# Sequence variants of a minibinder against a sensor of ECF-type sigma factor

The target was a sensor of ECF-type sigma factor from Flavobacteriaceae.

Target sequence: MKKITIILFVILTSWSTFSQDSDKREKIKSLKVAFITERLALTQTEAQKFWPIYNAYETEKDTQRKLGYEKRNQISEDITEAQARVMLNDLIKFERNRENLRIDFIENLLKQNVLPAKKILQLKTAEDEFNRKMLHEYRKRHGDKQEKP

Starting binder sequence: DMSSEFMELLQSMYRLDAMMAKVRLAIRILKRMDTDDEEEKREAIRFLRRMLRTFKRMKRRNLRIADKMEERESQ

A model of the two together, with the target as the first chain:
């Protein structure tokens, strides 16, 4: 019993020290940079201006997504009416901030003449194409046996 | 928006794959162990196999969600 318990404990606790998530995140970000740069035919000047702005936007967007998850997890059945009002006001502010991030990003690209407007309009499509490519590569590479029917 | 959620979903599937690999290793180690208590060994292996099934279901669910996101984008 103790021997088997120790082995399970060692194996199970090893995933609490994961640095692999950050490594895969950085690798995927690098692939996204290469793909979108090529897909939008960004010039060297355009890419040098665009990517710092886009990366900052993506980082803040990810932060807001995580914060929203935390707020939804805080709701309990035992909250008071006053607590509920505070939570609702926070939720409204969160949703407003999230939409403003997207608007501010687009306005920033326009105001700073970072990209031609046509390329800004095509960014959404390029992002969607990248996501489809990454899902396709995941299915091929990870050999889930395609989860046959 | 959807781009961030998609990337988190993909990374979750990579994490599930890593966890499943570790559980499979634990099962291989247990199968090769000499032990005084074969019932405890069998129970541990059954528990680990249940974990694998749970992780597989979670990954399949994530794949379905990703497929649904892809369908909306292509409309």
């Amino acid at each position: 019993m103790k021997k088997i318990t120790i082995i399970l404990f060692v194996i199970l606790t090893s995933w609490s020290t994961f640095s692999q998530d950050s490594d895969k995140r950085e690798k995927i970000k690098s692939l996204k940079v290469a793909f979108i740069t090529e897909r939008l035919a960004l010039t060297q000047t355009e890419a040098q201006k665009f990517w710092p702005i886009y990366n900052a936007y993506e980082t803040e967007k990810d932060t807001q997504r995580k914060l929203g998850y935390e707020k939804r997890n805080q709701i309990s059945e035992d909250i008071t009416e006053a607590q509920a009002r505070v939570m609702l006001n926070d939720l409204i502010k969160f949703e407003r901030n999230r939409e403003n991030l997207r608007i501010d990003f687009i306005e920033n690209l326009l105001k700073q003449n970072v990209l031609p407007a046509k390329k800004i309009l095509q960014l959404k499509t390029a992002e969607d194409e990248f996501n489809r490519k990454m899902l396709h590569e995941y299915r091929k590479r990870h050999g889930d046996k395609q989860e046959k029917p | 928006d959807m781009s961030s959620e998609f990337m988190e979903l993909l990374q979750s599937m990579y994490r599930l794959d890593a966890m499943m690999a570790k559980v499979r290793l634990a099962i291989r180690i247990l199968k090769r162990m000499d032990t005084d208590d074969e019932e405890e060994k069998r129970e541990a292996i059954r528990f680990l196999r249940r974990m694998l099934r749970t992780f597989k279901r979670m990954k399949r669910r994530n794949l379905r969600i990703a497929d649904k996101m892809e369908e909306r984008e292509s409309q």

All structures and all effects of mutation described here were predicted computationally rather than measured.

## 1. L10F, K59R and L63H

In the starting binder, L10 lay against target M134 and Y138, K59 formed a salt bridge with target D144, and L63 also touched target Y138. With all three replaced, the modelled interface deteriorated sharply, and the binder could not be placed reliably. Bulkier rings may have crowded target Y138, although no mutation was tested alone.

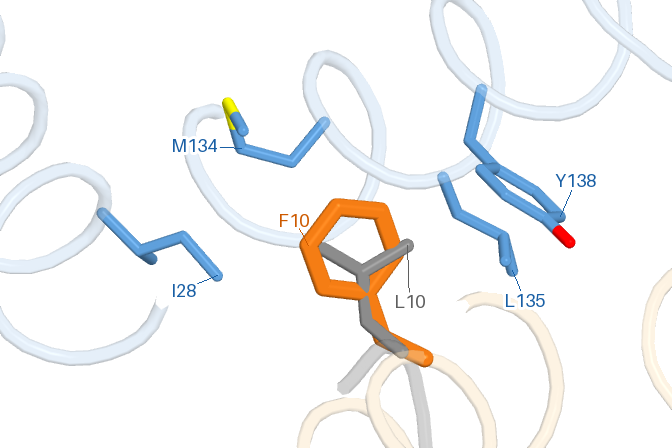
L10F beside target I28, M134, L135 and Y138, with the old side chain gray, the new one orange and target residues blue. Dashes in these pictures mark polar contacts in a single prediction; the text counts only contacts that most of the models share.

## 2. M13L, M19P and A66Y

Binder M13, M19 and A66 contacted target Y138, W15 and L135, respectively. Predicted affinity decreased greatly, leaving no dependable model of the complex. Proline, which interrupts helical hydrogen bonding, was a plausible cause because it fell within the binder's first helix.

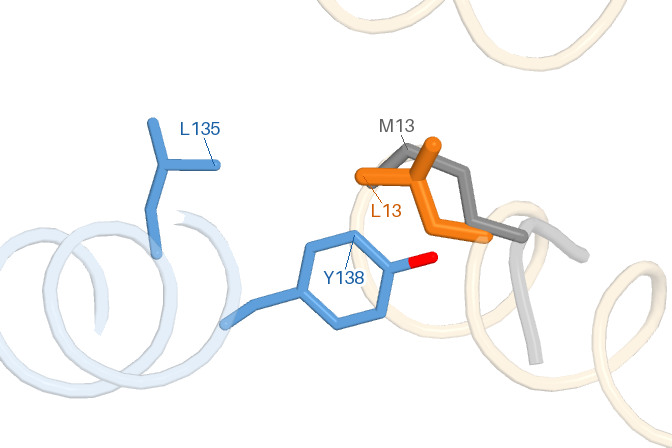
M13L with target L135 and Y138.

## 3. L10Y, Q11G and K41W

Binder L10 rested on target M134 and Y138, Q11 hydrogen-bonded to target R25, and K41 grazed target I4. The modelled interaction got weaker, and its geometry became uncertain. An aromatic ring may have fitted poorly at position 10, or glycine may have destabilized the helix.

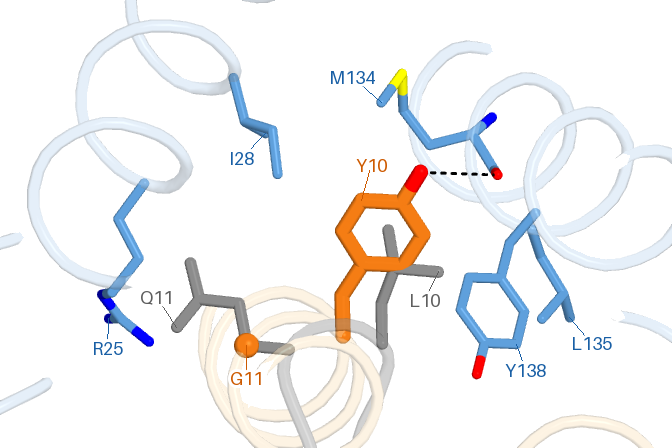
L10Y and Q11G with target R25, I28, M134, L135 and Y138.

## 4. Q11L, Y14L and D17R

Binder Q11 and D17 hydrogen-bonded to target R25 and Y138, respectively, while Y14 touched target K24, Y138 and H142. The combination was predicted to be deleterious and gave no trustworthy contacts. Losing the ring at position 14 or the short hydrogen-bond acceptor at 17 could have contributed.

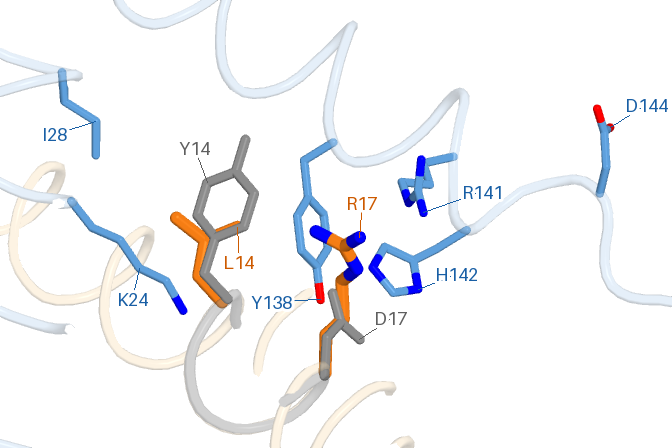
Y14L and D17R with target K24, I28, Y138, R141 and H142.

## 5. D17S

This candidate changed only binder D17, the hydrogen-bond partner of target Y138. Predicted affinity decreased, and the binder's placement was unresolved. Serine is shorter than aspartate and uncharged, so it probably served the tyrosine hydroxyl less well.

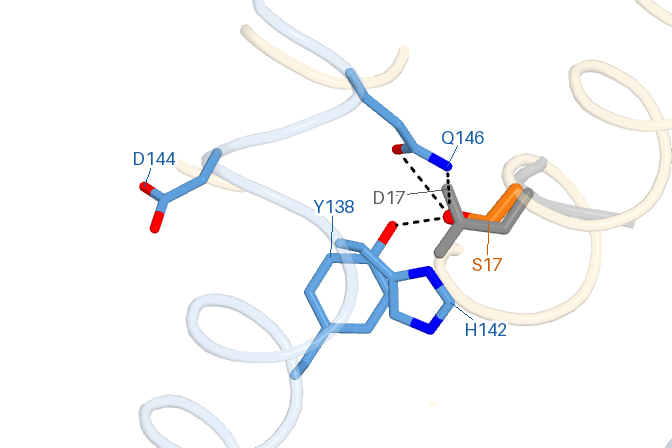
D17S with target Y138, H142, D144 and Q146.

## 6. E8D

Binder E8 formed salt bridges with target R25 and R65 but lay near the acidic target D62. Shortening it was predicted to be neutral, and the mutation was not retained. Aspartate kept only the bridge to R65, so lost attraction may have been offset by reduced repulsion.

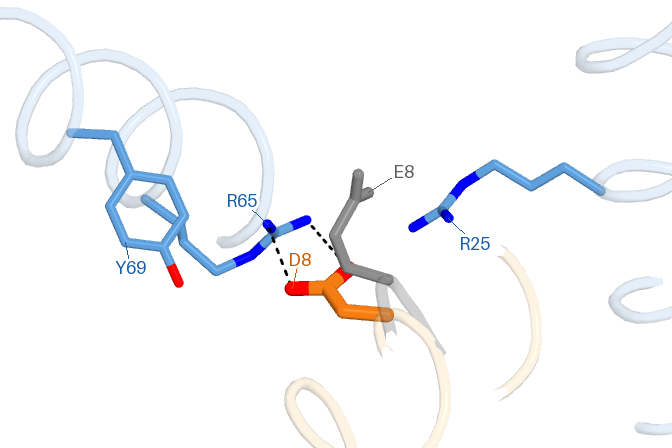
E8D with target R25, R65 and Y69.

## 7. R60K

R60, on the binder's second helix, leaned against target E147. Lysine left predicted affinity essentially unchanged and was not kept. It made no persistent target contact, while binder D17 gained one with target H142. The arginine's contact therefore seemed dispensable.

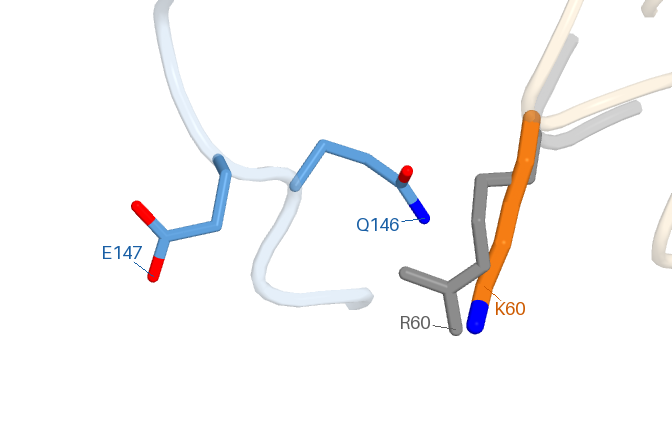
R60K with target Q146 and E147.

## 8. L63W

Binder L63 sat against target Y138. With tryptophan in its place, the modelled interface deteriorated and no convincing arrangement emerged. The indole was probably too large for the space beside the tyrosine.

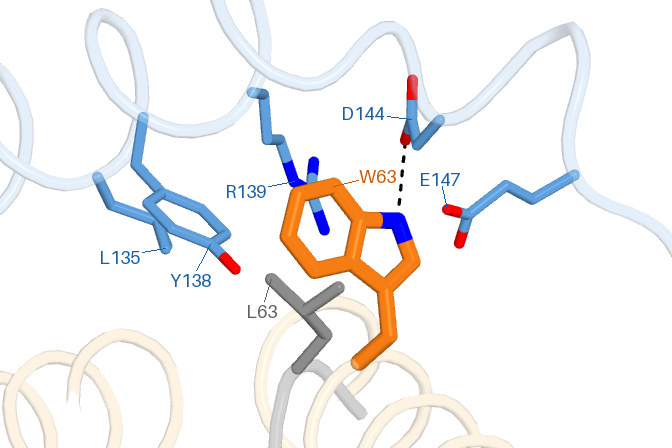
L63W with target L135, Y138, R139, D144 and E147.

## 9. E73M

At the end of the binder's second helix, E73 touched target D128, bringing two negative charges together. The modelled interaction got stronger with methionine, and this candidate replaced the starting design as the running best. M73 lay along target D128, N131 and R132. Binder E70 gained contact with target L135, while Q11 lost its hydrogen bond to target R25. Relief of repulsion and broader packing probably explained the gain.

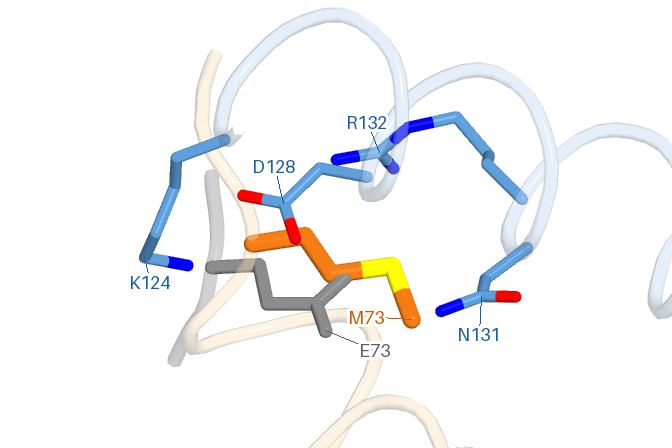
E73M with target K124, D128, N131 and R132.

## 10. T35D, K59F and S74K

In the running best, K59 contacted target Y138. Of the two binder loop residues, T35 had no stable partner and S74 only brushed target D128 and R132. Predicted affinity decreased steeply, and the new contacts could not be established. Phenylalanine may have disturbed the surroundings of target Y138, though its effect was not isolated.

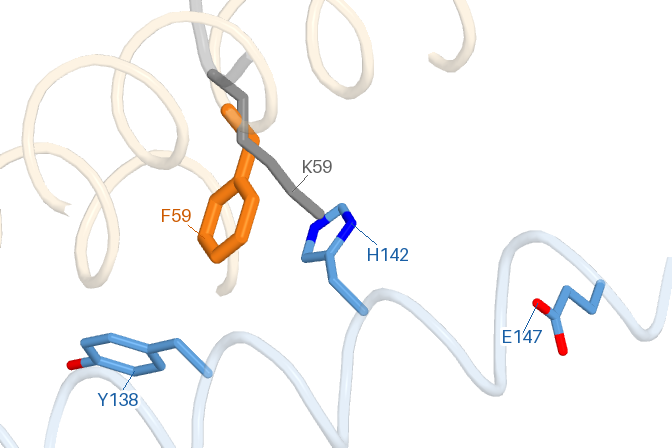
K59F with target Y138, H142 and E147.

## 11. M7D, D17Q and S74E

Binder M7 lay against target I28 and F130, D17 hydrogen-bonded to target Y138, and S74 skimmed target D128 and R132. The set was predicted to be strongly deleterious. Q17 hydrogen-bonded to target Y138 and H142, but D7 approached the like-charged target E58. Binder E8 also lost its bridge to target R25, and L10 its contact with target Y138. Placing an acid at a hydrophobic contact was the likeliest cause.

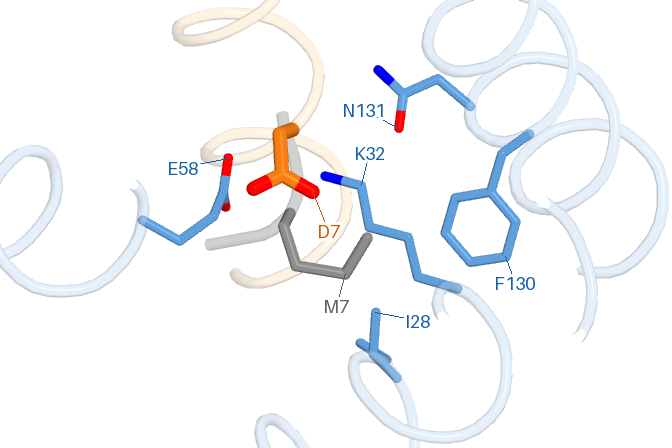
M7D with target I28, K32, E58, F130 and N131.

## 12. Q11D, Y14D and M73K

Binder Q11 touched target R25, Y14 met target K24, I28, Y138 and H142, and M73 covered target D128, N131 and R132. The modelled interaction got much weaker, with no reliable docking geometry. Charged replacements probably sacrificed packing, particularly that of the ring at position 14.

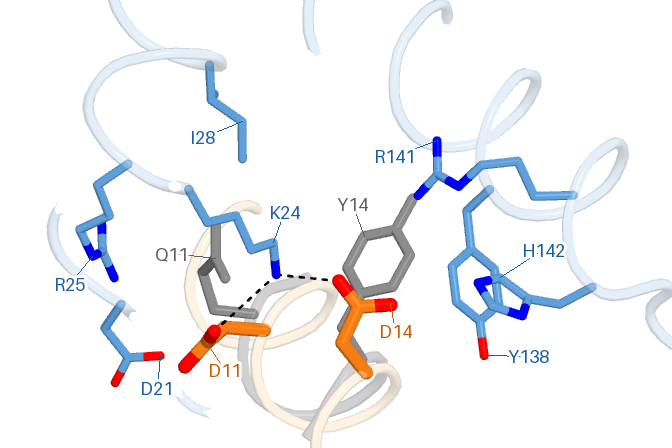
Y14D and Q11D with target D21, K24, R25, I28, Y138 and H142.

## 13. E8F, Y14F and A66L

Binder E8 bridged to target R25 and R65, Y14 sat among target K24, I28, Y138 and H142, and A66 faced target L135. The modelled interface held about level, and the running best stood. F8 rested on target R65, which gained a salt bridge from binder E5. F14 kept every partner except target H142, and L66 still met target L135. The tyrosine hydroxyl appeared expendable, although compensation among the mutations was possible.

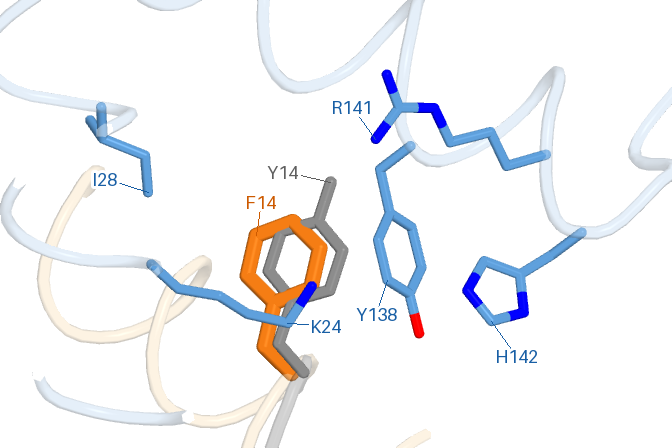
Y14F with target K24, I28, Y138, R141 and H142.

## 14. E5D, Y14F and A66Q

The same mutation of binder Y14 was now combined with changes at E5, which touched target R65, and A66, which touched target L135. Predicted affinity decreased greatly, and the complex was poorly defined. Since Y14F had been tolerated in candidate 13, suspicion fell on the shorter acid at 5 or the polar glutamine facing a leucine.

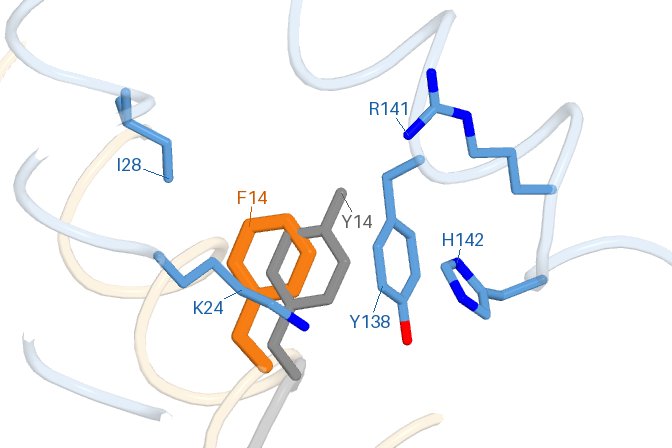
Y14F among target K24, I28, Y138, R141 and H142.

## 15. E5W, Q11D and E40M

Binder E5, Q11 and E40 contacted target R65, R25 and I4, respectively. Mutating them made the modelled interaction weaker. W5 stayed on target R65, D11 formed a salt bridge with target R25, M40 shifted to target M1, and binder S4 gained a hydrogen bond to target K61. These contacts did not explain the loss.

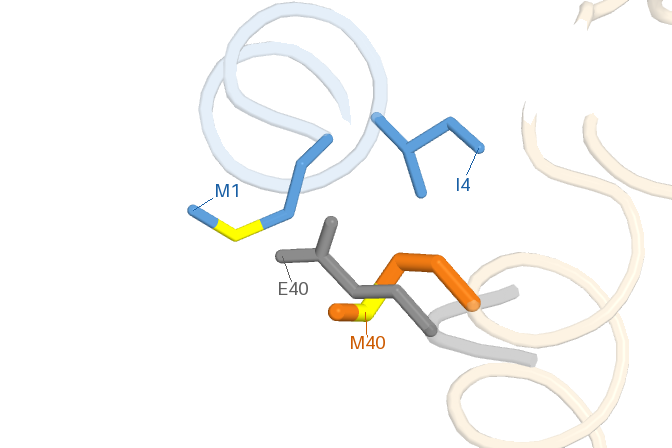
E40M with target M1 and I4.

## 16. Q11F, M13L and E70L

Binder Q11 touched target R25, and M13 touched target Y138. E70 contacted target R132 and L135, with a backbone hydrogen bond to R132 and salt bridges to target R132 and R139. The modelled interface improved, and all three mutations joined the running best.

F11 spread across target K24, R25 and I28, L13 stayed on target Y138, and L70 met target N131, R132 and L135. Binder L63 gained contact with target R139, while M73 lost target N131. The ring's wider coverage of nonpolar surface, including the lysine and arginine stems, plausibly helped, but the credit could not be apportioned.

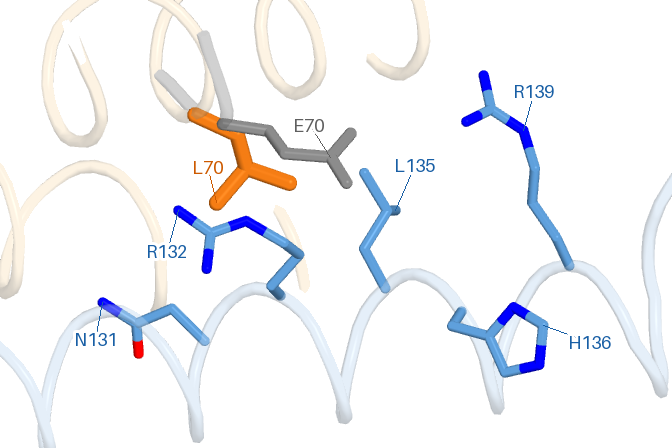
E70L with target N131, R132, L135, H136 and R139.

## 17. V23S, A66M and L70E

Binder V23 made marginal contact with target L12, A66 faced target L135, and L70 lay against target N131, R132 and L135. The combination was predicted to be beneficial and became the running best.

S23 grazed target W15, M66 rested on target L135, and the restored E70 formed salt bridges with target R132 and K148. Binder D1 and S4 gained contacts with target K61, as did K22 with target S14. Fuller packing at 66 and renewed charge pairing may both have contributed, and leucine at 70 was apparently not required.

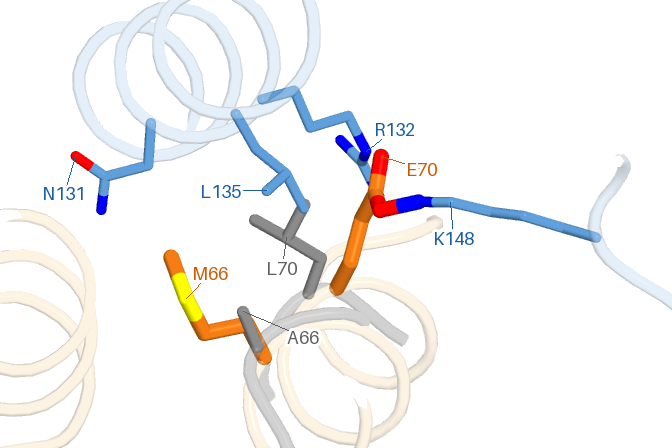
L70E and A66M with target N131, R132, L135 and K148.

## 18. F11Y, F47L and E70K

Binder F11 covered target K24, R25 and I28, F47 had no consistent target contact, and E70 paired with target R132 and K148. Predicted affinity stayed about the same, so nothing was carried forward. Y11 retained target R25 and I28, L47 remained unengaged, and K70 touched target R132 while nearing the like-charged target R139. The salt bridges at 70 may have mattered little, or new contacts, such as a hydrogen bond from binder E40 to target T5, compensated.

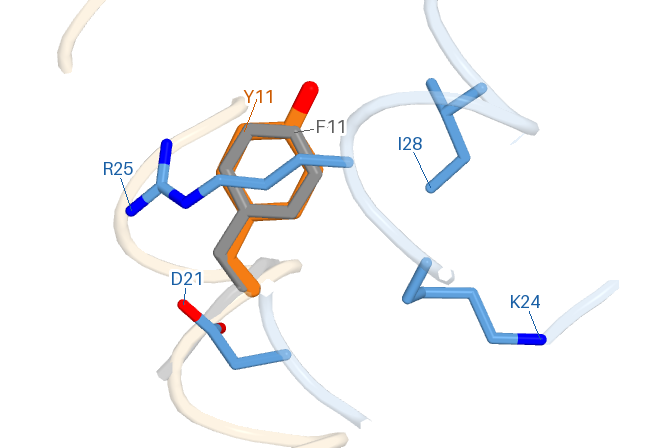
F11Y with target D21, K24, R25 and I28.

## 19. F11E, D37F and F55I

Binder F11 lay across target K24, R25 and I28, loop residue D37 brushed target M1 and I4, and F55 met target W15. The modelled interface deteriorated. E11 formed a salt bridge with target R25 but lost the other two partners, and neither F37 nor I55 held a contact. Binder M19 also left target W15, and M33 left target I7. Lost hydrophobic packing probably outweighed the new charge pair.

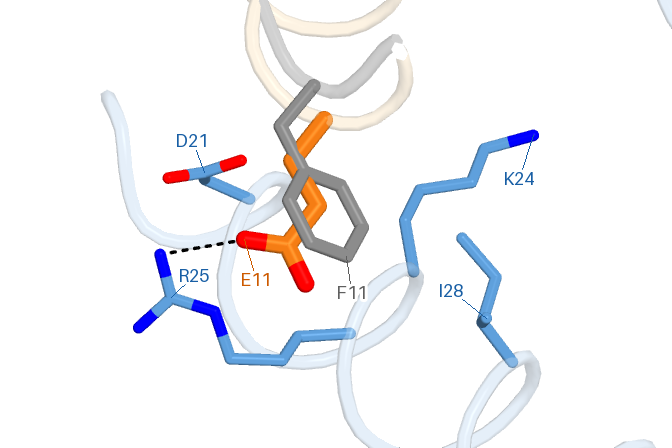
F11E with target D21, K24, R25 and I28.

## The overall best and the target's preferences

Candidate 17 was the overall best. It carried Q11F, M13L, V23S, A66M and E73M, and its confidently modelled interaction was far stronger than that of the starting design.

Final binder sequence: DMSSEFMELLFSLYRLDAMMAKSRLAIRILKRMDTDDEEEKREAIRFLRRMLRTFKRMKRRNLRIMDKMEERMSQ

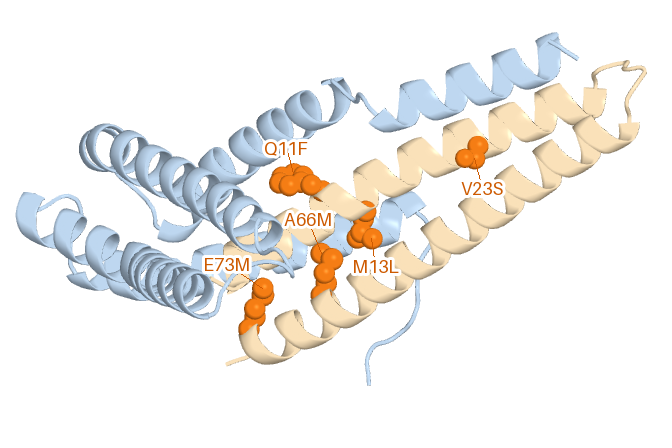
The final complex, with the target pale blue, the binder pale orange and side chains that differ from the start as orange spheres.

The predictions favored a close fit around target Y138, with aliphatic side chains at binder positions 10, 13 and 63, an aromatic ring at 14, aspartate at 17 and lysine at 59. Of these, only 17 and 63 were tested singly. They also favored methionine over glutamate at 73, beside target D128, which was the only gain traced to one mutation.

Combined mutations pointed, less certainly, to an aromatic ring at binder position 11 over target R25 and I28, methionine at 7, a nonpolar, nonaromatic residue at 66 against target L135, and hydrophobic residues at 19 and 55 against target W15. Binder positions 8, 60 and 70 were more permissive.

The modelling argued against large rings at binder positions 10, 59 and 63, acids at 7, 11 and 14, and proline or glycine within the first helix. Overall, it favored preserving nonpolar packing over trading it for an added salt bridge.